User: I want to understand what makes a small binder suit this target, a ribosomal-protein-alanine acetyltransferase from Fusobacterium. The two starting sequences are these.
Target: MNFRKARKEDIENILKIISHAKEYIKKNNSTQWNENYPNKETIINDIEKNIGYVLIVENLIRGYMVVDFSDDEIYKNIKGKWKTSDSYASIHRCAIHKELRGQGYGTELFKFAEKLALSKNVRSVRVDTAPENETMKHLFNKNGYEYCGTVFITGEKVAYEKLLTSNLEYK
Starting binder, 81 residues: DVFDLLRRLAKDEKSYRLWKGMIIAANRGEYKEANRIAKSPEGKEALRDFKENAKSSKSGDRLYGALSNLVSKVAREAAKQ

In silico complex, binder last:
Amino acid sequence: MNFRKARKEDIENILKIISHAKEYIKKNNSTQWNENYPNKETIINDIEKNIGYVLIVENLIRGYMVVDFSDDEIYKNIKGKWKTSDSYASIHRCAIHKELRGQGYGTELFKFAEKLALSKNVRSVRVDTAPENETMKHLFNKNGYEYCGTVFITGEKVAYEKLLTSNLEYK
Amino acid sequence: DVFDLLRRLAKDEKSYRLWKGMIIAANRGEYKEANRIAKSPEGKEALRDFKENAKSSKSGDRLYGALSNLVSKVAREAAKQ
Repeated sequence: MNFRKARKEDIENILKIISHAKEYIKKNNSTQWNENYPNKETIINDIEKNIGYVLIVENLIRGYMVVDFSDDEIYKNIKGKWKTSDSYASIHRCAIHKELRGQGYGTELFKFAEKLALSKNVRSVRVDTAPENETMKHLFNKNGYEYCGTVFITGEKVAYEKLLTSNLEYK
Repeated sequence: DVFDLLRRLAKDEKSYRLWKGMIIAANRGEYKEANRIAKSPEGKEALRDFKENAKSSKSGDRLYGALSNLVSKVAREAAKQ
């Protein structure tokens, strides 16, 4: 199992994973993804910005995520308080192949993003999700993310942050 | 604030006010009005312009994604009546 940057050649496989994730999310009352988002152009833009990553399991693309180190002005307007004012990574557009769901690969996505952040001397990771997304809130809590408040985009999102420690597990 | 970002991404003041009104209506639970705005020719054109203008910024990309998701939500909620 390993992670690498997404490439243009990966787009079809990434879109298949995302398409199946949309079906799963729809079945579980999701309001986060739809037929028009994320789409092919979204993934092309991620790759062009060098922020998209693929999970490889048994030589097959089995997951996708964005790890983004650029500042997000939406996070500047938090109703609450971030744990730090330092630089941070953010995680977006996570999807796991349907055959690998429930096997701990969601945690592996977070571990990779945190390791990548530490390798760039960034010691904070910030995430947000819809207030009704109990699955994502549980996953954040399980991975040591702490609630920091709310941010507004087109509706209220709950925002979490994890401060990273420098140790051998992450380096 | 998100409305300052929306204004910067809007092609013109009319597009900005239209989508600000859609967001506000949706957050008040006025889903038929929000859906009417999103389905209007002017609303659809403005959304395409936001998409193009948002490509080069992280916050813009996030705002566009959130708008796209809101469109789907208000359509579902408006159908429930």
How does the starting design sit?

Advisor: Mostly through its fifth helix, with help from helices 1, 2 and 4. Everything said here about structure and binding comes from structure prediction; none of it has been measured. In the model, the binder's Arg8 and Arg62 form salt bridges with acidic target residues: Glu73 for the first, Asp72 and Asp128 for the second. Ile23, Ala66, Leu67 and Leu70 pack around the target's Thr154, near Phe152 and Ile153. Further along helix 5, Ser68, Asn69 and Ser72 meet a polar loop that includes Gln32 and Asn34. Each variant is compared with the current lead, which for now is this design.

User: Start with p.Ile23Phe. True or false: this variant is predicted to bind less tightly than the current lead does.

Advisor: Ile23, in helix 2, packs on the target's Phe152 and Thr154. True, and by a large margin: predicted binding is far weaker. Phe23 isn't placed reliably in the model, so its contacts can't be read. The larger aromatic ring may not fit the space that isoleucine fills. The lead is unchanged.

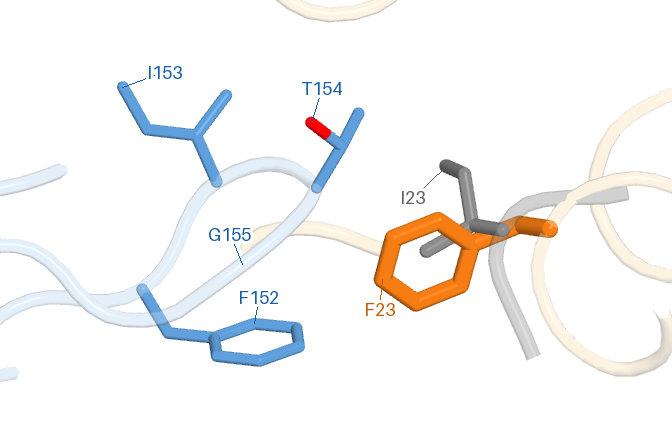
p.Ile23Phe in close-up, with the old side chain in gray, the new one in orange and the target's Phe152, Ile153, Thr154 and Gly155 in blue. Throughout, dashed lines are the polar contacts of just the one model drawn; the discussion ignores those that don't recur across predictions.

User: Which direction does predicted binding move with p.Arg8Glu?

Advisor: Arg8, in helix 1, holds a salt bridge with the target's Glu73. Downward: the variant is predicted to bind less well. Glu8 makes no lasting contact with the target, probably because two negative charges repel where opposite charges had attracted. Arginine stays.

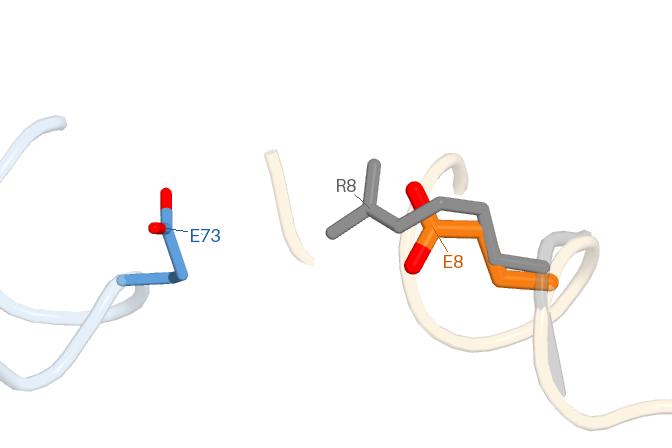
p.Arg8Glu beside the target's Glu73.

User: Now a pair in helix 5, p.Ser72Ala with p.Arg76Lys. Does it leave predicted binding intact?

Advisor: Ser72 packs on the target's Asn34, while Arg76 only grazes Ser30 and Thr31. Yes, essentially untouched. Ala72 still packs on Asn34, and Lys76 gains hydrogen bonds to Asn29, one of them to its backbone. Lysine keeps arginine's positive charge, so the pair is a mild change, which may be why little moves. The swaps aren't carried forward.

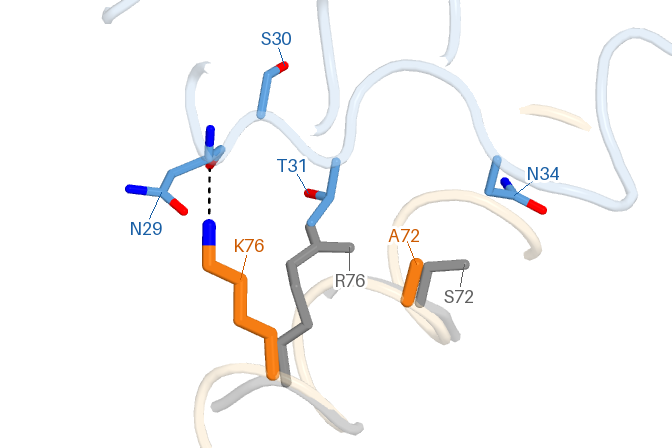
p.Ser72Ala and p.Arg76Lys near the target's Asn29, Ser30, Thr31 and Asn34.

User: Next, p.Leu5Ile with p.Leu70Lys. Does the pair reduce predicted binding to the target?

Advisor: Leu5, in helix 1, lightly touches the target's Glu73, and Leu70, in helix 5, packs on Thr154. Yes, it is expected to reduce it. On paper the new residues do well: Ile5 packs on Glu73, and Lys70 keeps its packing while adding a hydrogen bond to the backbone of Thr154. But the binder's Asn27 loses its packing on Phe152. Putting a charge in a largely nonpolar patch may be costly, though the pair doesn't show which swap is responsible. The lead stands.

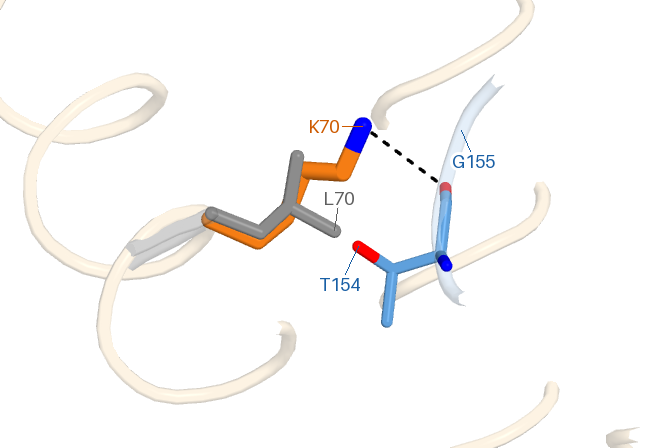
p.Leu70Lys near the target's Thr154 and Gly155.

User: Report the expected binding outcome of p.Lys51Glu with p.Ser68Asn, relative to the current lead.

Advisor: Lys51, in helix 4, forms a salt bridge with the target's Glu41. Ser68, in helix 5, hydrogen-bonds to Asn34 through both its backbone and its side chain. Likely improved relative to the lead, so both swaps are kept. Glu51 gives up the salt bridge and hydrogen-bonds to Asn39 instead. Asn68 keeps both bonds to Asn34 and also packs on Asn34 and Tyr37. Asparagine's longer polar side chain may suit this polar loop, but the two swaps came together, so neither can be credited alone.

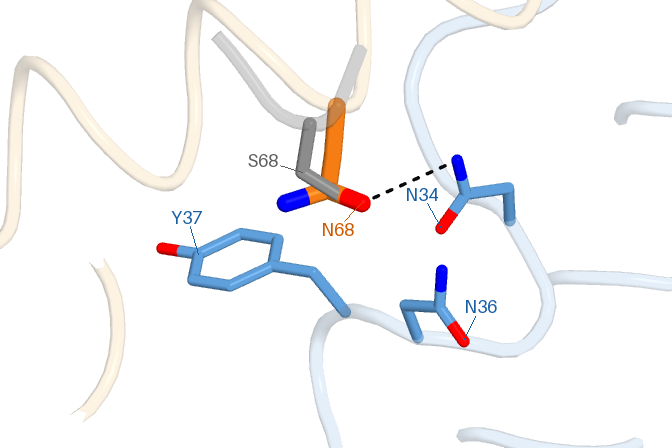
p.Ser68Asn near the target's Asn34, Asn36 and Tyr37.

User: On that new lead, take p.Phe3Trp with p.Gly65Val. True or false: the variant is predicted to bind less tightly.

Advisor: Phe3, in the N-terminal loop, has no lasting contact with the target, and Gly65, in helix 5, only brushes Tyr37. True, it is predicted to bind less tightly. Trp3 now packs on Phe152 and Val65 on Tyr37, yet Glu51 loses its bond to Asn39 and Asn68 one of its bonds to Asn34. The added bulk may disturb neighboring polar contacts; which swap does so is unclear. Neither is kept.

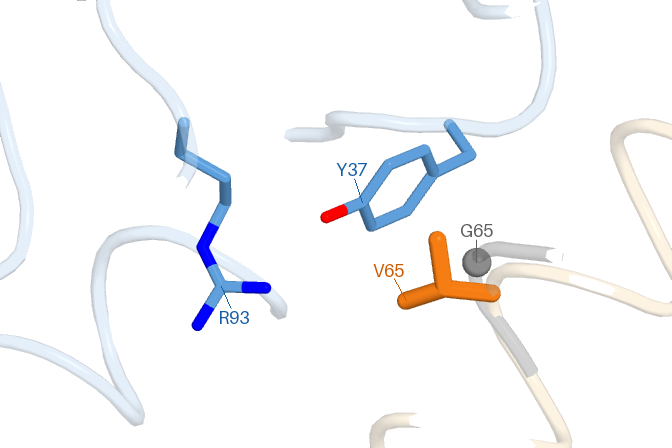
p.Gly65Val near the target's Tyr37 and Arg93.

User: Which direction does predicted binding move with p.Ser56Glu and p.Lys73His?

Advisor: Ser56, in helix 4, lightly touches the target's Lys49, and Lys73, in helix 5, lightly touches Thr31. Nowhere; the prediction stays flat. Glu56 makes no lasting contact, while His73 packs on Thr31. Both original residues made only slight contact, which may be why replacing them matters little. The lead remains as it was.

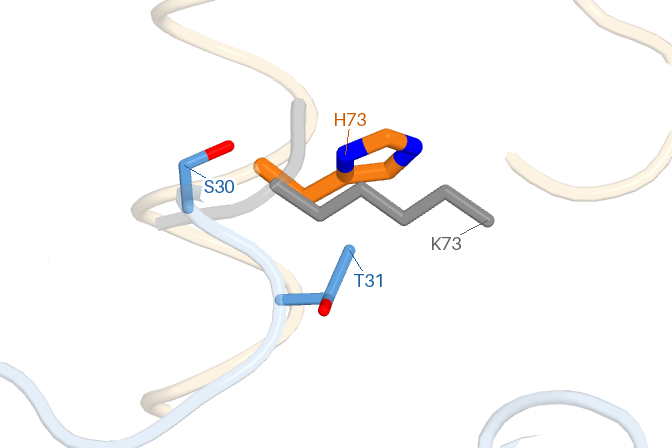
p.Lys73His near the target's Ser30 and Thr31.

User: Does p.Phe3Leu with p.Ala66Glu leave predicted binding intact?

Advisor: Phe3 still has no lasting contact. Ala66, in helix 5, packs on the target's Ile153 and Thr154, and its backbone hydrogen-bonds to Thr154. Yes, binding is predicted to be about the same. Leu3 is as idle as Phe3 was. Glu66 keeps every contact of Ala66 and adds packing and a salt bridge with Lys157, an attraction of opposite charges. The contacts don't explain why that brings no predicted gain. The lead doesn't change.

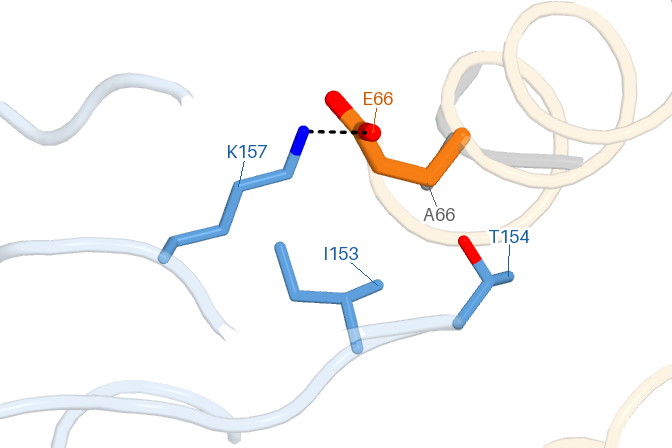
p.Ala66Glu near the target's Ile153, Thr154 and Lys157.

User: Does p.Leu63Met with p.Asn69Ser reduce predicted binding to the target?

Advisor: Leu63 lightly touches the target's Ile153 and Thr154. Asn69 packs on Gln32 and hydrogen-bonds to its backbone. Both sit in helix 5. No, the pair is predicted to increase it, and both swaps join the lead. Met63 now packs on Ile153. Ser69 still packs on Gln32, but its hydrogen bond moves to the backbone of Thr31. Methionine's long nonpolar side chain may suit Ile153, though the pair doesn't separate its effect from serine's.

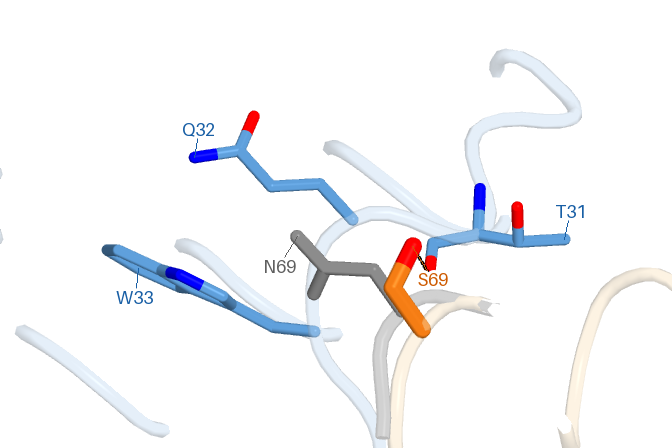
p.Asn69Ser near the target's Thr31, Gln32 and Trp33.

User: Report the expected binding outcome of p.Gly65Leu, relative to the current lead.

Advisor: Gly65 again only brushes the target's Tyr37. Likely impaired relative to the lead, and severely. Leu65 packs on Tyr37 and Asn68 gains a hydrogen bond to Asn36, but Ile23 and Asn27 both lose their packing on Phe152. A bulky side chain here may shift the binder enough to loosen its hold elsewhere. Glycine stays.

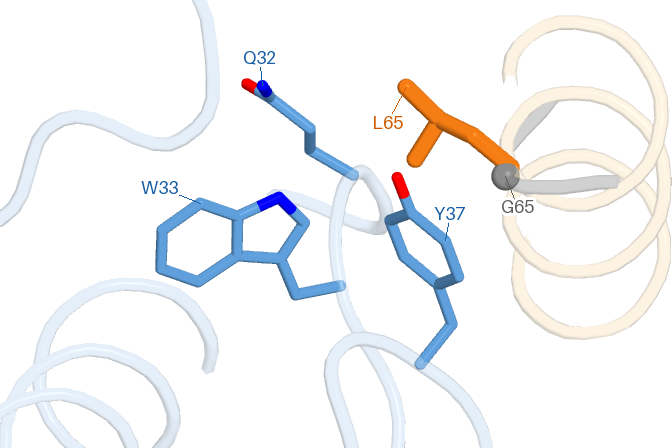
p.Gly65Leu near the target's Gln32, Trp33 and Tyr37.

User: True or false: p.Ile23Tyr with p.Lys55Glu is predicted to bind less tightly than the current lead does.

Advisor: Ile23 packs on the target's Phe152 and Thr154. Lys55, in helix 4, has a salt bridge with Glu41 and a backbone hydrogen bond to Asn45. True, and the predicted loss is large. Neither new residue is placed reliably, so no contacts can be read. Tyrosine adds bulk and polarity at a nonpolar contact, and Glu55 would face Glu41 with like charge; either could contribute. Both swaps are dropped.

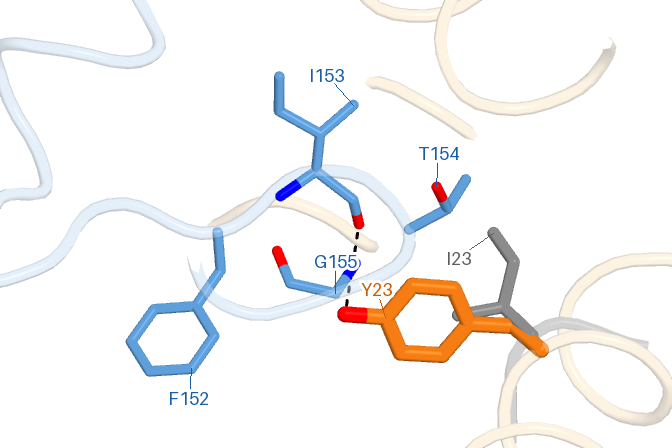
p.Ile23Tyr near the target's Phe152, Ile153, Thr154 and Gly155.

User: Which direction does predicted binding move with p.Arg8Tyr and p.Leu67Tyr?

Advisor: Arg8 pairs with the target's Glu73, and Leu67, in helix 5, packs on Thr154. Sharply downward. Tyr8 makes no lasting contact, while Tyr67 still packs on Thr154. Losing the salt bridge is a likely part of the cause, since tyrosine has no positive charge to offer Glu73, but the larger ring at 67 may matter too. The lead holds.

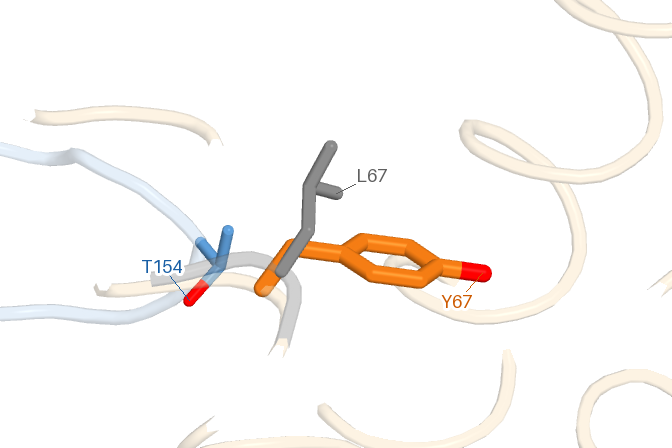
p.Leu67Tyr near the target's Thr154.

User: Does p.Glu51Tyr leave predicted binding intact?

Advisor: Glu51, which arrived with an earlier swap, hydrogen-bonds to the target's Asn39. Yes, it is predicted to be about equal. Tyr51 keeps that bond, adds another to Glu41 and packs on Glu41. Elsewhere, Ser56 gains a backbone hydrogen bond to Lys49, and Asp61 packs on Tyr37. Why these extra contacts bring no predicted gain isn't evident from the model. Glutamate stays.

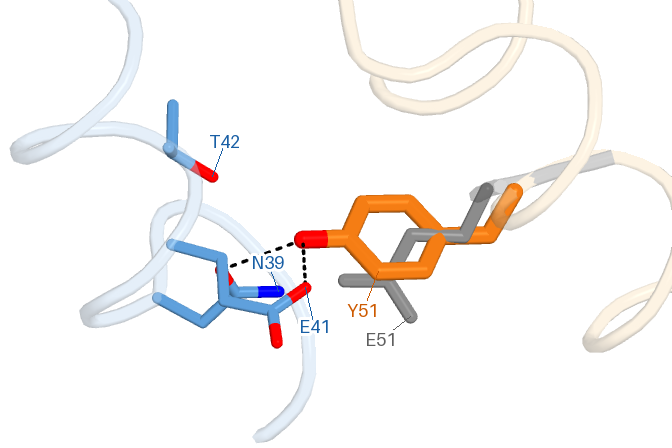
p.Glu51Tyr near the target's Asn39, Glu41 and Thr42.

User: Does p.Lys58Pro with p.Asp61Asn reduce predicted binding to the target?

Advisor: On helix 5, Lys58 packs on the target's Asp68, Ser70 and Asp72 and hydrogen-bonds to Ser90 and the backbone of Ser70. Asp61 has a salt bridge with Arg93. No, binding is predicted to hold. That is surprising, because Pro58 makes no lasting contact and Asn61 only grazes Tyr37, Asn45 and Arg93. The contacts don't account for the result. The lead keeps Lys58 and Asp61.

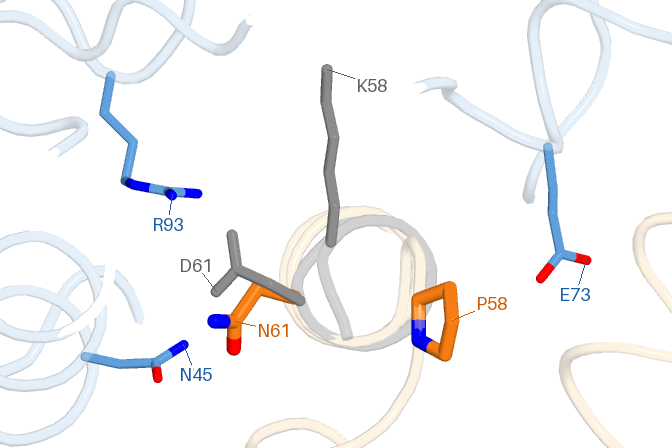
p.Lys58Pro and p.Asp61Asn near the target's Asn45, Glu73 and Arg93, with the old binder laid onto the variant's pose.

User: Report the expected binding outcome of p.Arg62Leu, relative to the current lead.

Advisor: Arg62, in helix 5, forms salt bridges with the target's Asp72 and Asp128 and packs on Ile74 and His92. Likely impaired relative to the lead, by a wide margin. Leu62 isn't placed reliably. Leucine has no charge with which to answer the two aspartates, which probably explains much of the loss. Arginine stays.

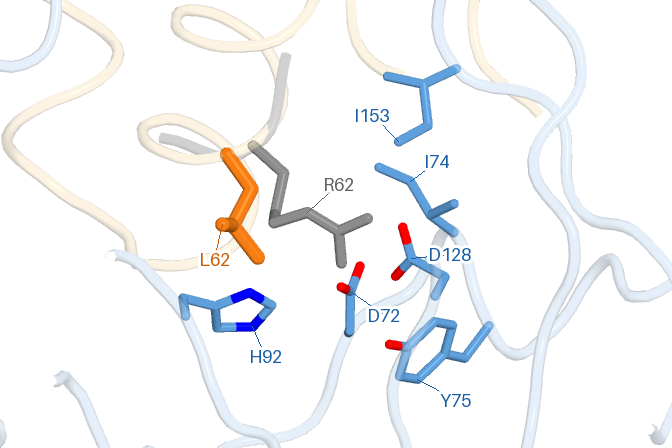
p.Arg62Leu, laid onto the earlier design's pose, near the target's Asp72, Ile74, Tyr75, His92, Asp128 and Ile153.

User: True or false: p.Ile23Leu is predicted to bind less tightly than the current lead does.

Advisor: Ile23 packs on the target's Phe152 and Thr154. True, it is predicted to bind less tightly. Leu23 still packs on Thr154 but not on Phe152, and Asn27 loses both its packing on Phe152 and its hydrogen bond to the backbone of Thr154. Even a nonpolar side chain of the same size seems to fit less well than isoleucine. The lead is unchanged.

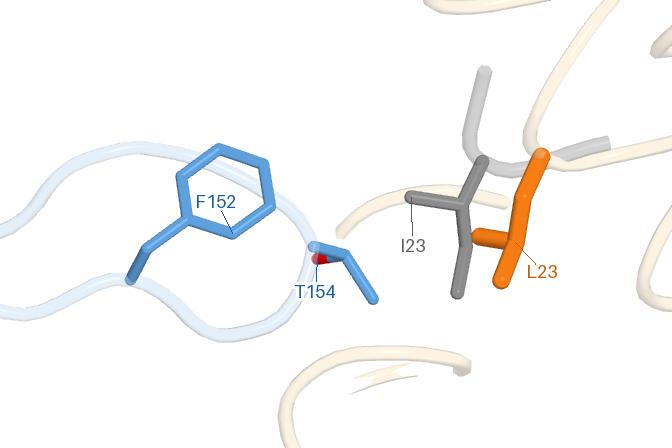
p.Ile23Leu near the target's Phe152 and Thr154.

User: Which direction does predicted binding move with p.Asp1Gln?

Advisor: Asp1, at the start of the N-terminal loop, barely reaches the target's Asn77. Upward, so the swap is kept. Gln1 itself makes no lasting contact. Asp61 gains packing on Tyr37 and Asn68 a hydrogen bond to Asn36, while Val2 loses its packing on Ile153 and Asn27 its packing on Phe152. With gains and losses so mixed, the contacts don't clearly explain the improvement.

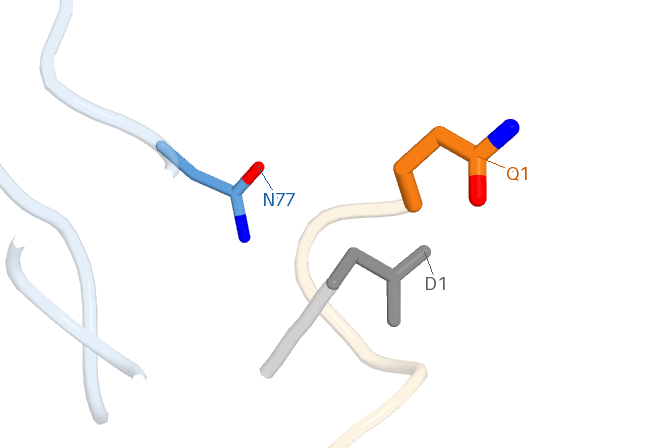
p.Asp1Gln near the target's Asn77.

User: Which design is best overall, and what does this target want from a binder?

Advisor: The last variant is the best overall, and it is predicted to bind far better than the starting design. It carries p.Asp1Gln, p.Lys51Glu, p.Leu63Met, p.Ser68Asn and p.Asn69Ser.
Final binder: QVFDLLRRLAKDEKSYRLWKGMIIAANRGEYKEANRIAKSPEGKEALRDFEENAKSSKSGDRMYGALNSLVSKVAREAAKQ

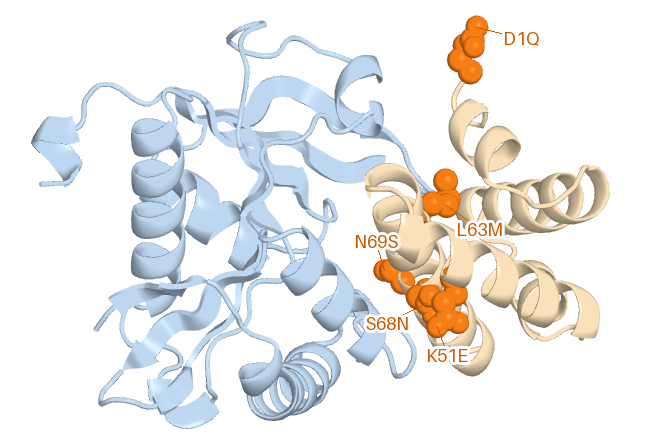
The whole final complex, with the target in pale blue, the binder in pale orange and the side chains that differ from the start as orange spheres.

The predictions favor positive charge against the target's acidic residues. Arg62 answers Asp72 and Asp128, and losing it alone is very costly. Arg8 answers Glu73; glutamate there is harmful, and tyrosine was part of a pair that failed badly.

They also favor a close nonpolar fit around Phe152, Ile153 and Thr154. Position 23 wants isoleucine: leucine and phenylalanine each weaken predicted binding, as does the pair containing tyrosine. Leu67 and Leu70 are best left nonpolar, though both were tested only in pairs. Met63 looks useful beside Ile153, with the same caution.

Against the polar loop from Asn29 to Tyr37, small polar side chains such as Asn68 and Ser69 appear in the improved designs, but each arrived with a partner. Position 65 should stay glycine: leucine alone is very damaging, and valine was in a weakened pair.

Other places look more forgiving. Position 51 accepts glutamate or tyrosine, position 66 appears to tolerate glutamate, and the paired changes at 58 and 61 cost nothing in the prediction despite the lost contacts. So what to avoid is bulk at 65, a reshaped side chain at 23, and the loss of positive charge at 8 or 62. A new contact isn't enough by itself: several variants gained one and were still predicted to bind no better, or worse.